Reading the surface of a bacterial glyoxalase-family protein

The surface this binder covers is a patch of beta strands and adjoining loops on a bacterial glyoxalase/fosfomycin resistance/dioxygenase domain-containing protein. The binder is an 87-residue miniprotein, and every substitution below is made in it. All structures and binding outcomes here come from computed models, and none is measured.

Target sequence: MATKLTPMIHVPDVRAAADWYVALGFALIGYNPTCSDTEVWDWAALRLGPTGLMFNLGGQSSEAPRREVDLYIDTDALDVLWSRLRDRAEIVEPPHATEYGRREFIIRDLNRFWITFGQPVAR

Starting binder, the first lead: SEKRYTLYAADGEYIVTESQMQALRDIVDSDELSFDEKSAKVREILAEANGIDASEVSDDDVLGVMLKFRWIISKGLTFDQVQSANN

The binder's Lys68, on the third helix, lies against target Asn32 and Trp43 and hydrogen-bonds to Asn32 and the Tyr31 backbone, while Ala85 makes no lasting contact. Is K68F + A85D predicted to be beneficial, detrimental or neutral? Beneficial, and this mutant becomes the current lead. Phe68 gives up the hydrogen bonds but keeps both neighbours, and Asp85 finds no steady partner. An aromatic ring plausibly suits the tryptophan, though the two substitutions are not tested separately.

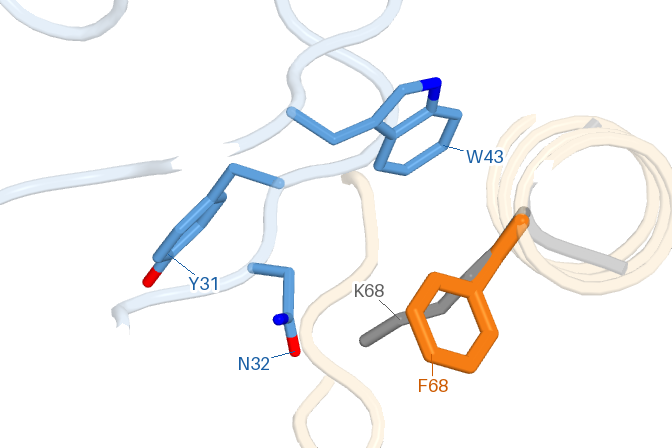
K68F beside target Tyr31, Asn32 and Trp43, with the old side chain gray, the new one orange and target residues blue. These views use one predicted model apiece and draw its polar contacts as dashes; only those that persist from model to model count as bonds in the text.

The binder's Asp60, on the same helix, touches target Ile29 and forms a salt bridge with Arg47; Phe68 meets Asn32 and Trp43. Is D60N + F68P favourable for predicted binding? No, it is strongly unfavourable. No reliable complex emerges. Asparagine removes the charge and proline tends to break helices, so either could be responsible.

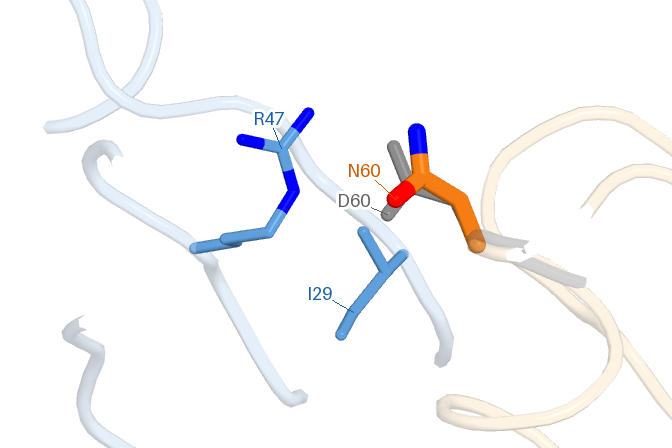
D60N, overlaid on the earlier pose, with target Ile29 and Arg47.

The binder's Tyr8 (first strand) and Ala10 (following loop) form backbone hydrogen bonds with target Tyr31 and Ile29 respectively, and Tyr8 also covers Pro33. Gly64 grazes Ile29 and Trp43, and Ser84 touches Cys35. How would Y8M + A10S + G64I + S84V fare against the current lead? Likely far worse. The model cannot place the binder with any certainty. Losing the tyrosine ring and crowding the glycine's position are both plausible causes.

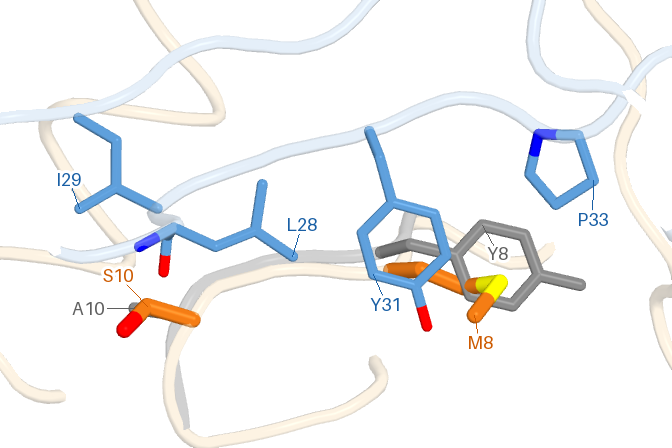
Y8M + A10S, overlaid on the earlier pose, with target Leu28, Ile29, Tyr31 and Pro33.

In the binder, Tyr8 rests on target Tyr31 and Pro33, Leu63 meets Ile29, Val82 skims Asn32, Pro33 and Cys35, and Gln83 hydrogen-bonds to Asn32. Would Y8M + L63I + V82N + Q83R make the modelled complex more or less stable? Much less stable. No dependable binding arrangement is found. Methionine may replace the flat ring poorly, but three other changes share the suspicion.

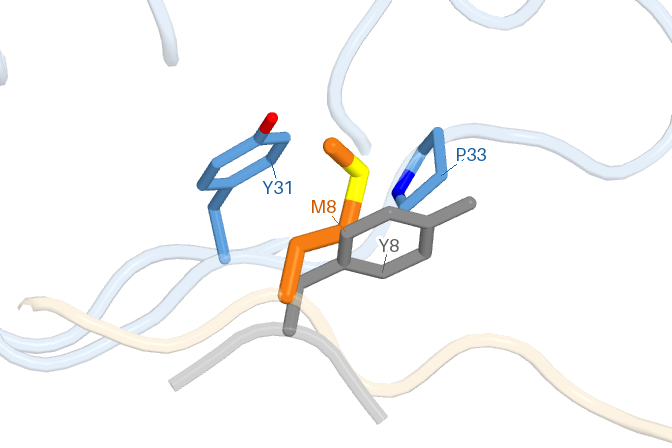
Y8M with target Tyr31 and Pro33.

The binder's Phe35, on the second helix, has no regular contact with the target. Does F35D push predicted affinity up or down? Up, and the substitution joins the current lead. Asp35 just reaches target Thr3. A small polar group probably suits this edge of the site better than a hydrophobic ring, although so light a contact is only a partial explanation.

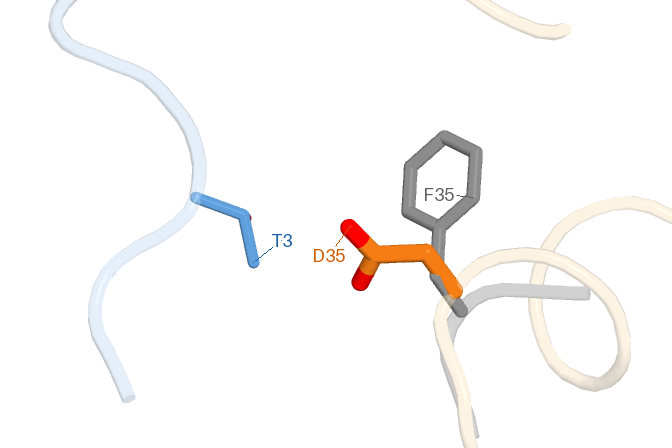
F35D with target Thr3.

Beside the binder's Tyr8, which meets target Tyr31 and Pro33, Ala9 brushes Ile29, Gly30 and Tyr31. Glu13 grazes Tyr31, and Ser84 touches Cys35. Which label fits the prediction for Y8L + A9M + E13D + S84P? Detrimental, by a wide margin. The binder has no well-defined placement. Losing the ring and enlarging its neighbour may disturb the backbone pairing, though neither is isolated.

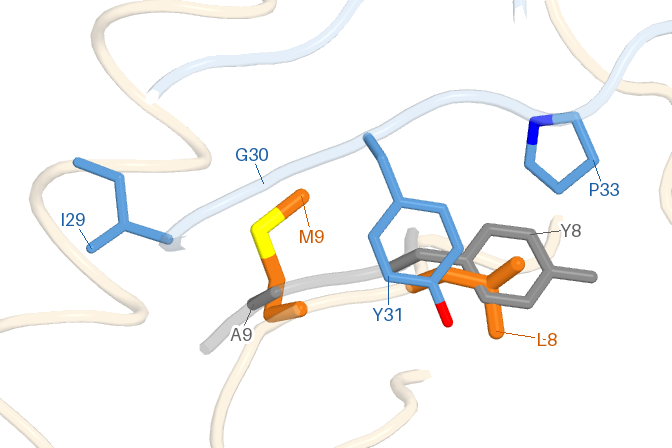
Y8L + A9M, overlaid on the earlier pose, with target Ile29, Gly30, Tyr31 and Pro33.

The binder's Leu67, on the third helix, sits against target Trp43 and Ala45. Lys75 hydrogen-bonds to Asn56, the Val82 backbone bonds to Asn32, and Ser84 touches Cys35. Is L67V + K75L + V82S + S84R a favourable change? No, the prediction is very unfavourable. It yields no trustworthy complex. Valine is shorter than leucine and less suited to a helix, and Leu75 cannot make lysine's hydrogen bond; either may contribute.

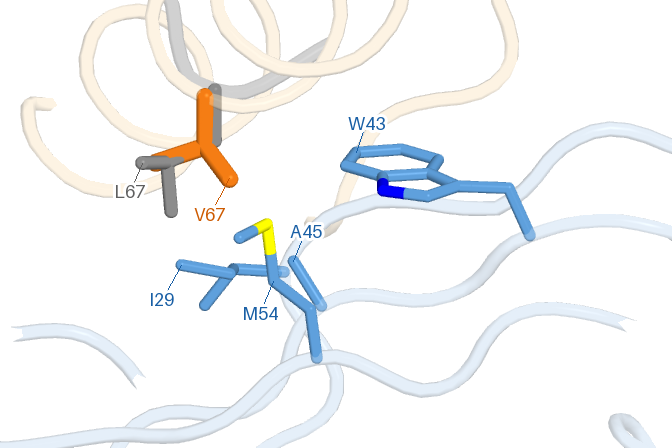
L67V, overlaid on the earlier pose, with target Ile29, Trp43, Ala45 and Met54.

The binder's Asp35 lightly touches target Thr3, while Phe68 spans Asn32 and Trp43. Were it to carry D35F + F68V, how would it compare with the current lead? Likely far worse. Phe35 loses Thr3, and Val68 reaches only Trp43. Target Asn32 gains contact with the binder's Trp71 but loses its hydrogen bond to Gln83. Undoing an earlier gain probably accounts for some of the drop, and the smaller residue at 68 may add to it.

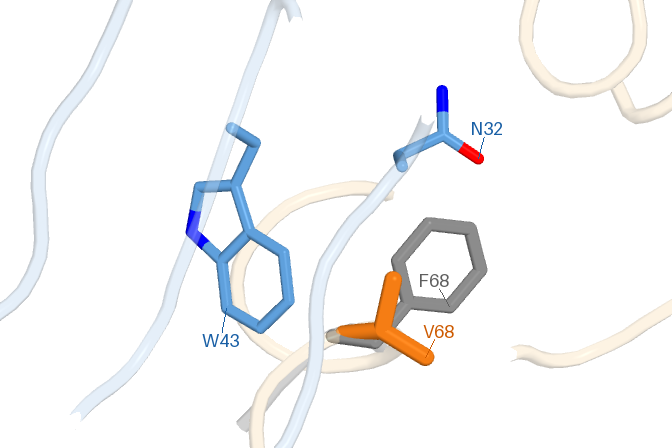
F68V with target Asn32 and Trp43.

The current lead's Asp35 still just reaches target Thr3. With D35W alone, is the computed complex more or less stable? Much less stable. Trp35 makes no lasting contact. Both aromatic residues fare worse here than aspartate, suggesting a preference for small size or negative charge, though the contacts hardly explain so large a loss.

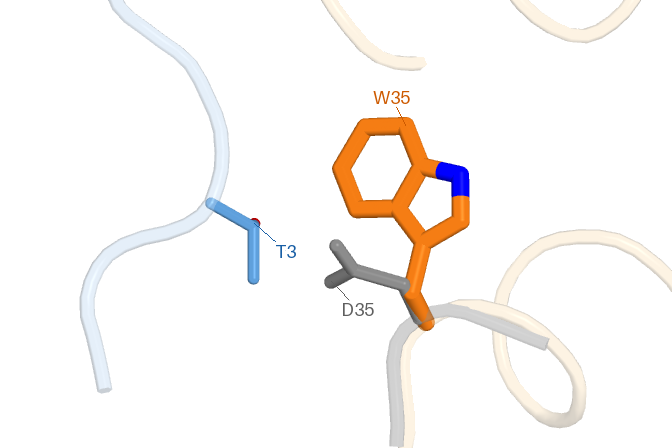
D35W with target Thr3.

Four binder residues surround target Ile29: Ala9 skims it, Ala10 touches it and bonds to its backbone, Leu63 leans on it, and Asp60 meets it while pairing with Arg47. Which way does A9V + A10S + D60E + L63Y move predicted affinity? Sharply down. Val9 still only skims the strand, and Tyr63 still meets Ile29. Ser10 keeps the backbone bond but loses the packing, while Glu60 keeps the salt bridge but fits less closely against Arg47. A looser fit may contribute, but no single culprit stands out.

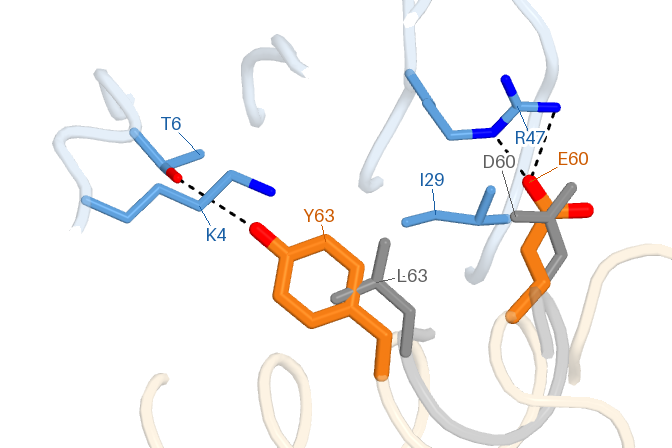
D60E + L63Y with target Lys4, Thr6, Ile29 and Arg47.

The binder's Glu44, on the second helix, makes no steady contact with the target. Is E44A expected to be beneficial, detrimental or neutral? Neutral, so the current lead stays. Ala44 makes no contact either, and both residues sit comfortably in helices, which probably explains the indifference.

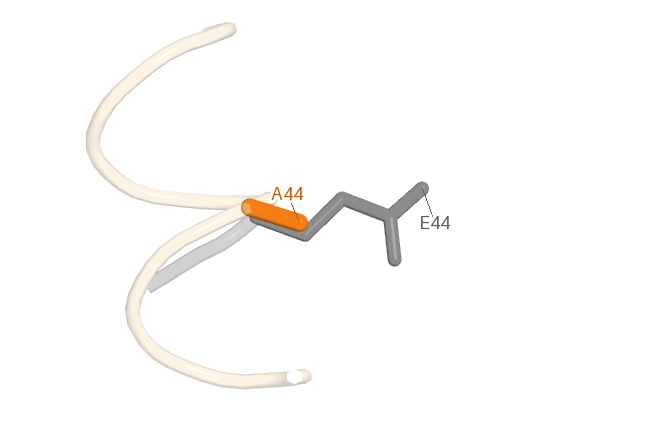
E44A, with no target residue near enough to draw.

The binder's Gly64, on the third helix, grazes target Ile29 and Trp43. Does G64Q favour binding in the model? No, it is strongly unfavourable. The complex no longer takes a reliable form. This lone substitution suggests that the helix passes too near the target to fit a sizeable side chain, which also agrees with the earlier Ile64 mutant.

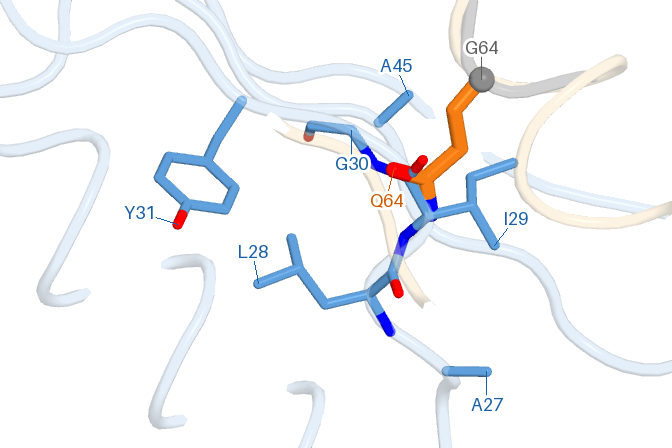
G64Q, overlaid on the earlier pose, with target Ile29, Gly30, Tyr31 and Ala45.

The binder's Asp60 contacts target Ile29 and Arg47, and Gln83, in the final loop, hydrogen-bonds to Asn32. How would D60E + Q83R fare against the current lead? Likely worse. Glu60 retains its contacts, including the salt bridge. Arg83 loses the hydrogen bond and merely brushes the target from Asn32 to Cys35 and at Thr38, while the binder's Trp71 picks up Asn32. The lost bond or glutamate's extra length could be the cost.

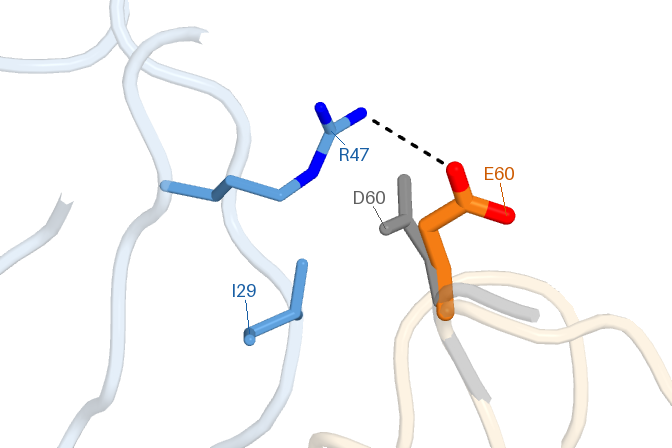
D60E with target Ile29 and Arg47.

The binder's Leu67 and Phe68 flank target Trp43, also touching Ala45 and Asn32 respectively. Ser84 meets Cys35, and Asp85 has no steady partner. Would L67N + F68N + S84A + D85I stabilise or destabilise the predicted complex? It becomes far less stable. No convincing placement remains. Two polar amides probably make poor cover for the tryptophan, though the loop changes may also matter.

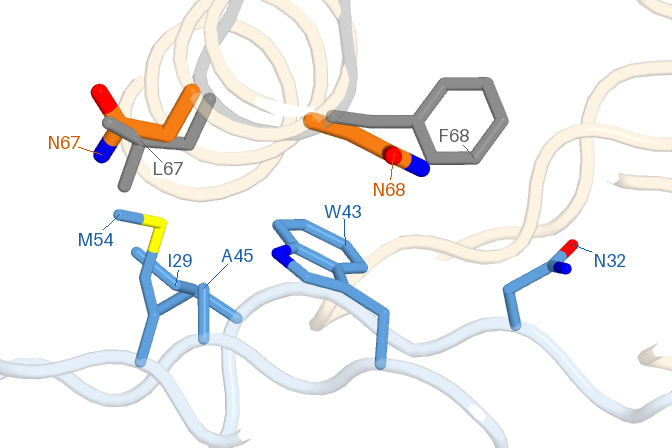
L67N + F68N, overlaid on the earlier pose, with target Asn32, Trp43, Ala45 and Met54.

The binder's Leu63, on the third helix, rests against target Ile29, whereas Gly12, Glu44 and Arg70 make no lasting contact. Does G12S + E44A + L63E + R70K raise or lower expected affinity? It raises it, and all four enter the current lead. Glu63 keeps Ile29 and adds a salt bridge to target Lys4, and the binder's Leu67 now reaches Met54. Ser12, Ala44 and Lys70 have no steady partners. The new charge pair is an attractive explanation, but it is not tested alone.

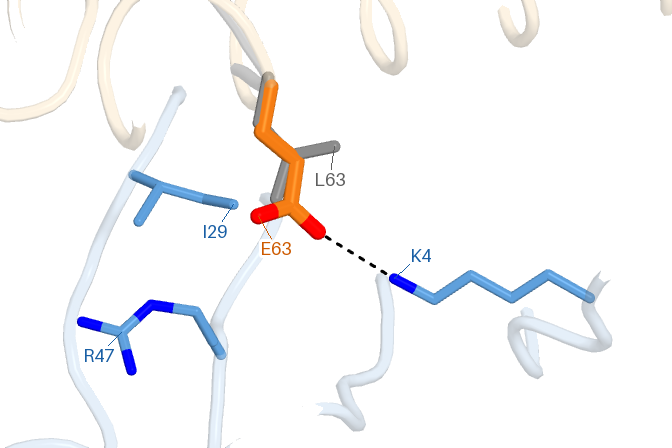
L63E with target Lys4, Ile29 and Arg47.

In this lead, the binder's Asp85 touches target Cys35 and Ser36, hydrogen-bonding to both the side chain and backbone of Ser36. Is D85N predicted to help, harm or do neither? Neither, and it is not kept. Asn85 loses all those contacts at no apparent cost, suggesting that this flexible end contributes little.

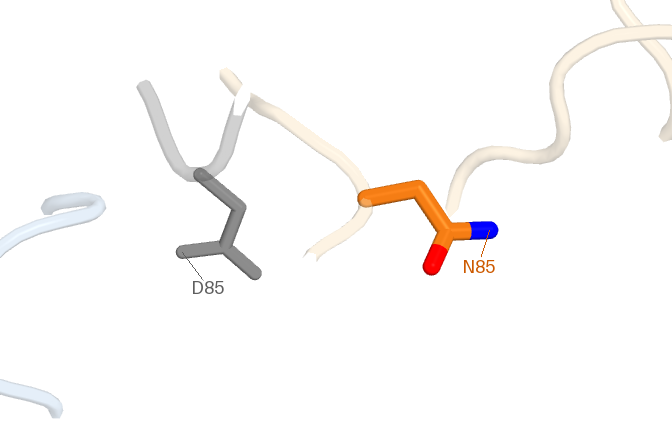
D85N, with the old binder overlaid on the new pose and no target residue near enough to draw.

The binder's Gln83 now only grazes target Asn32. Is Q83H favourable for predicted binding? It is neither favourable nor harmful, so glutamine stays. His83 brushes Asn32, Pro33 and Thr34, apparently exchanging one loose fit for another.

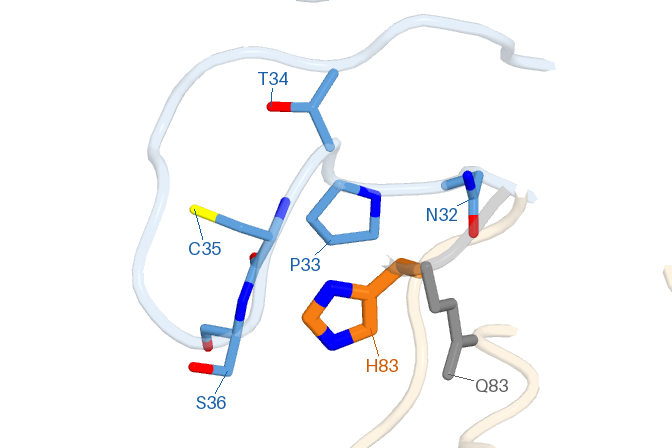
Q83H with target Asn32, Pro33, Thr34, Cys35 and Ser36.

The binder's Leu67 covers target Trp43, Ala45 and Met54, and Phe68 meets Asn32 and Trp43. Gln83 skims Asn32, and Asp85 holds Cys35 and Ser36. How would L67I + F68Y + Q83F + D85N compare with the current lead? Likely far worse. The model finds no dependable complex. D85N alone is neutral, so suspicion falls on the others: isoleucine's branching or tyrosine's hydroxyl may upset a close fit, and Phe83 cannot be excluded.

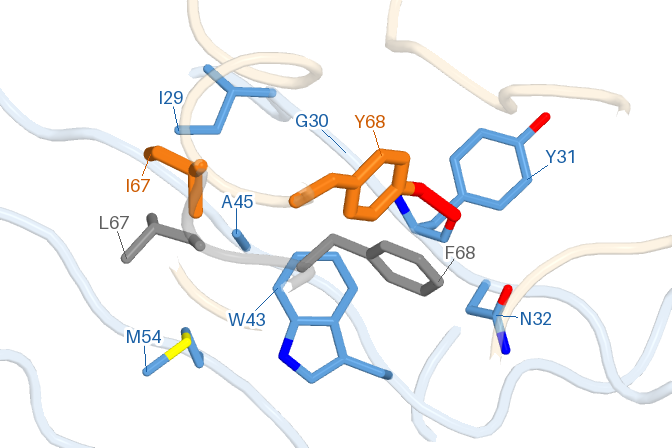
L67I + F68Y with target Tyr31, Asn32, Trp43, Ala45 and Met54.

The best design overall carries G12S + F35D + E44A + L63E + K68F + R70K + A85D. It is predicted to bind far better than the starting binder, with a confidently modelled interface.

Final binder: SEKRYTLYAADSEYIVTESQMQALRDIVDSDELSDDEKSAKVRAILAEANGIDASEVSDDDVEGVMLFFKWIISKGLTFDQVQSDNN

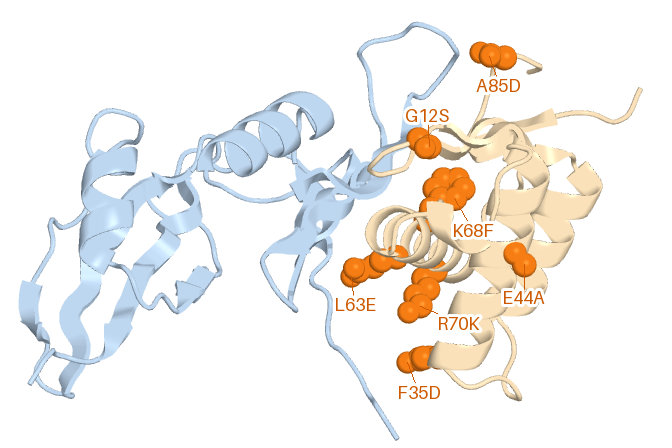
The whole final complex, with the target pale blue, the binder pale orange and side chains that differ from the start as orange spheres.

The predictions favour a binder that pairs its backbone with target Tyr31 and Ile29, through Tyr8 and Ala10, and lays hydrophobic side chains around target Trp43. Leu67, Phe68 and Trp71 provide that cover, with Leu67 also reaching Ala45 and Met54, and Trp71, which is never varied, reaching Met8, Asp42 and Asn56. Glycine at binder position 64 appears to let the helix lie close.

Around this core, the models favour acidic residues: Asp60 for target Arg47, Glu63 for Lys4, and Asp35, which hydrogen-bonds to Thr3 in the final complex. The binder's Val82 backbone bonds to target Asn32, while positions 44, 83 and 85 each tolerate a replacement. The clearest things to avoid are a sizeable side chain at 64 and an aromatic at 35. Every mutant that replaces Tyr8, Asp60, Leu67 or Phe68 is also predicted to bind worse, so these are prudent to keep, although each is only ever replaced alongside other changes.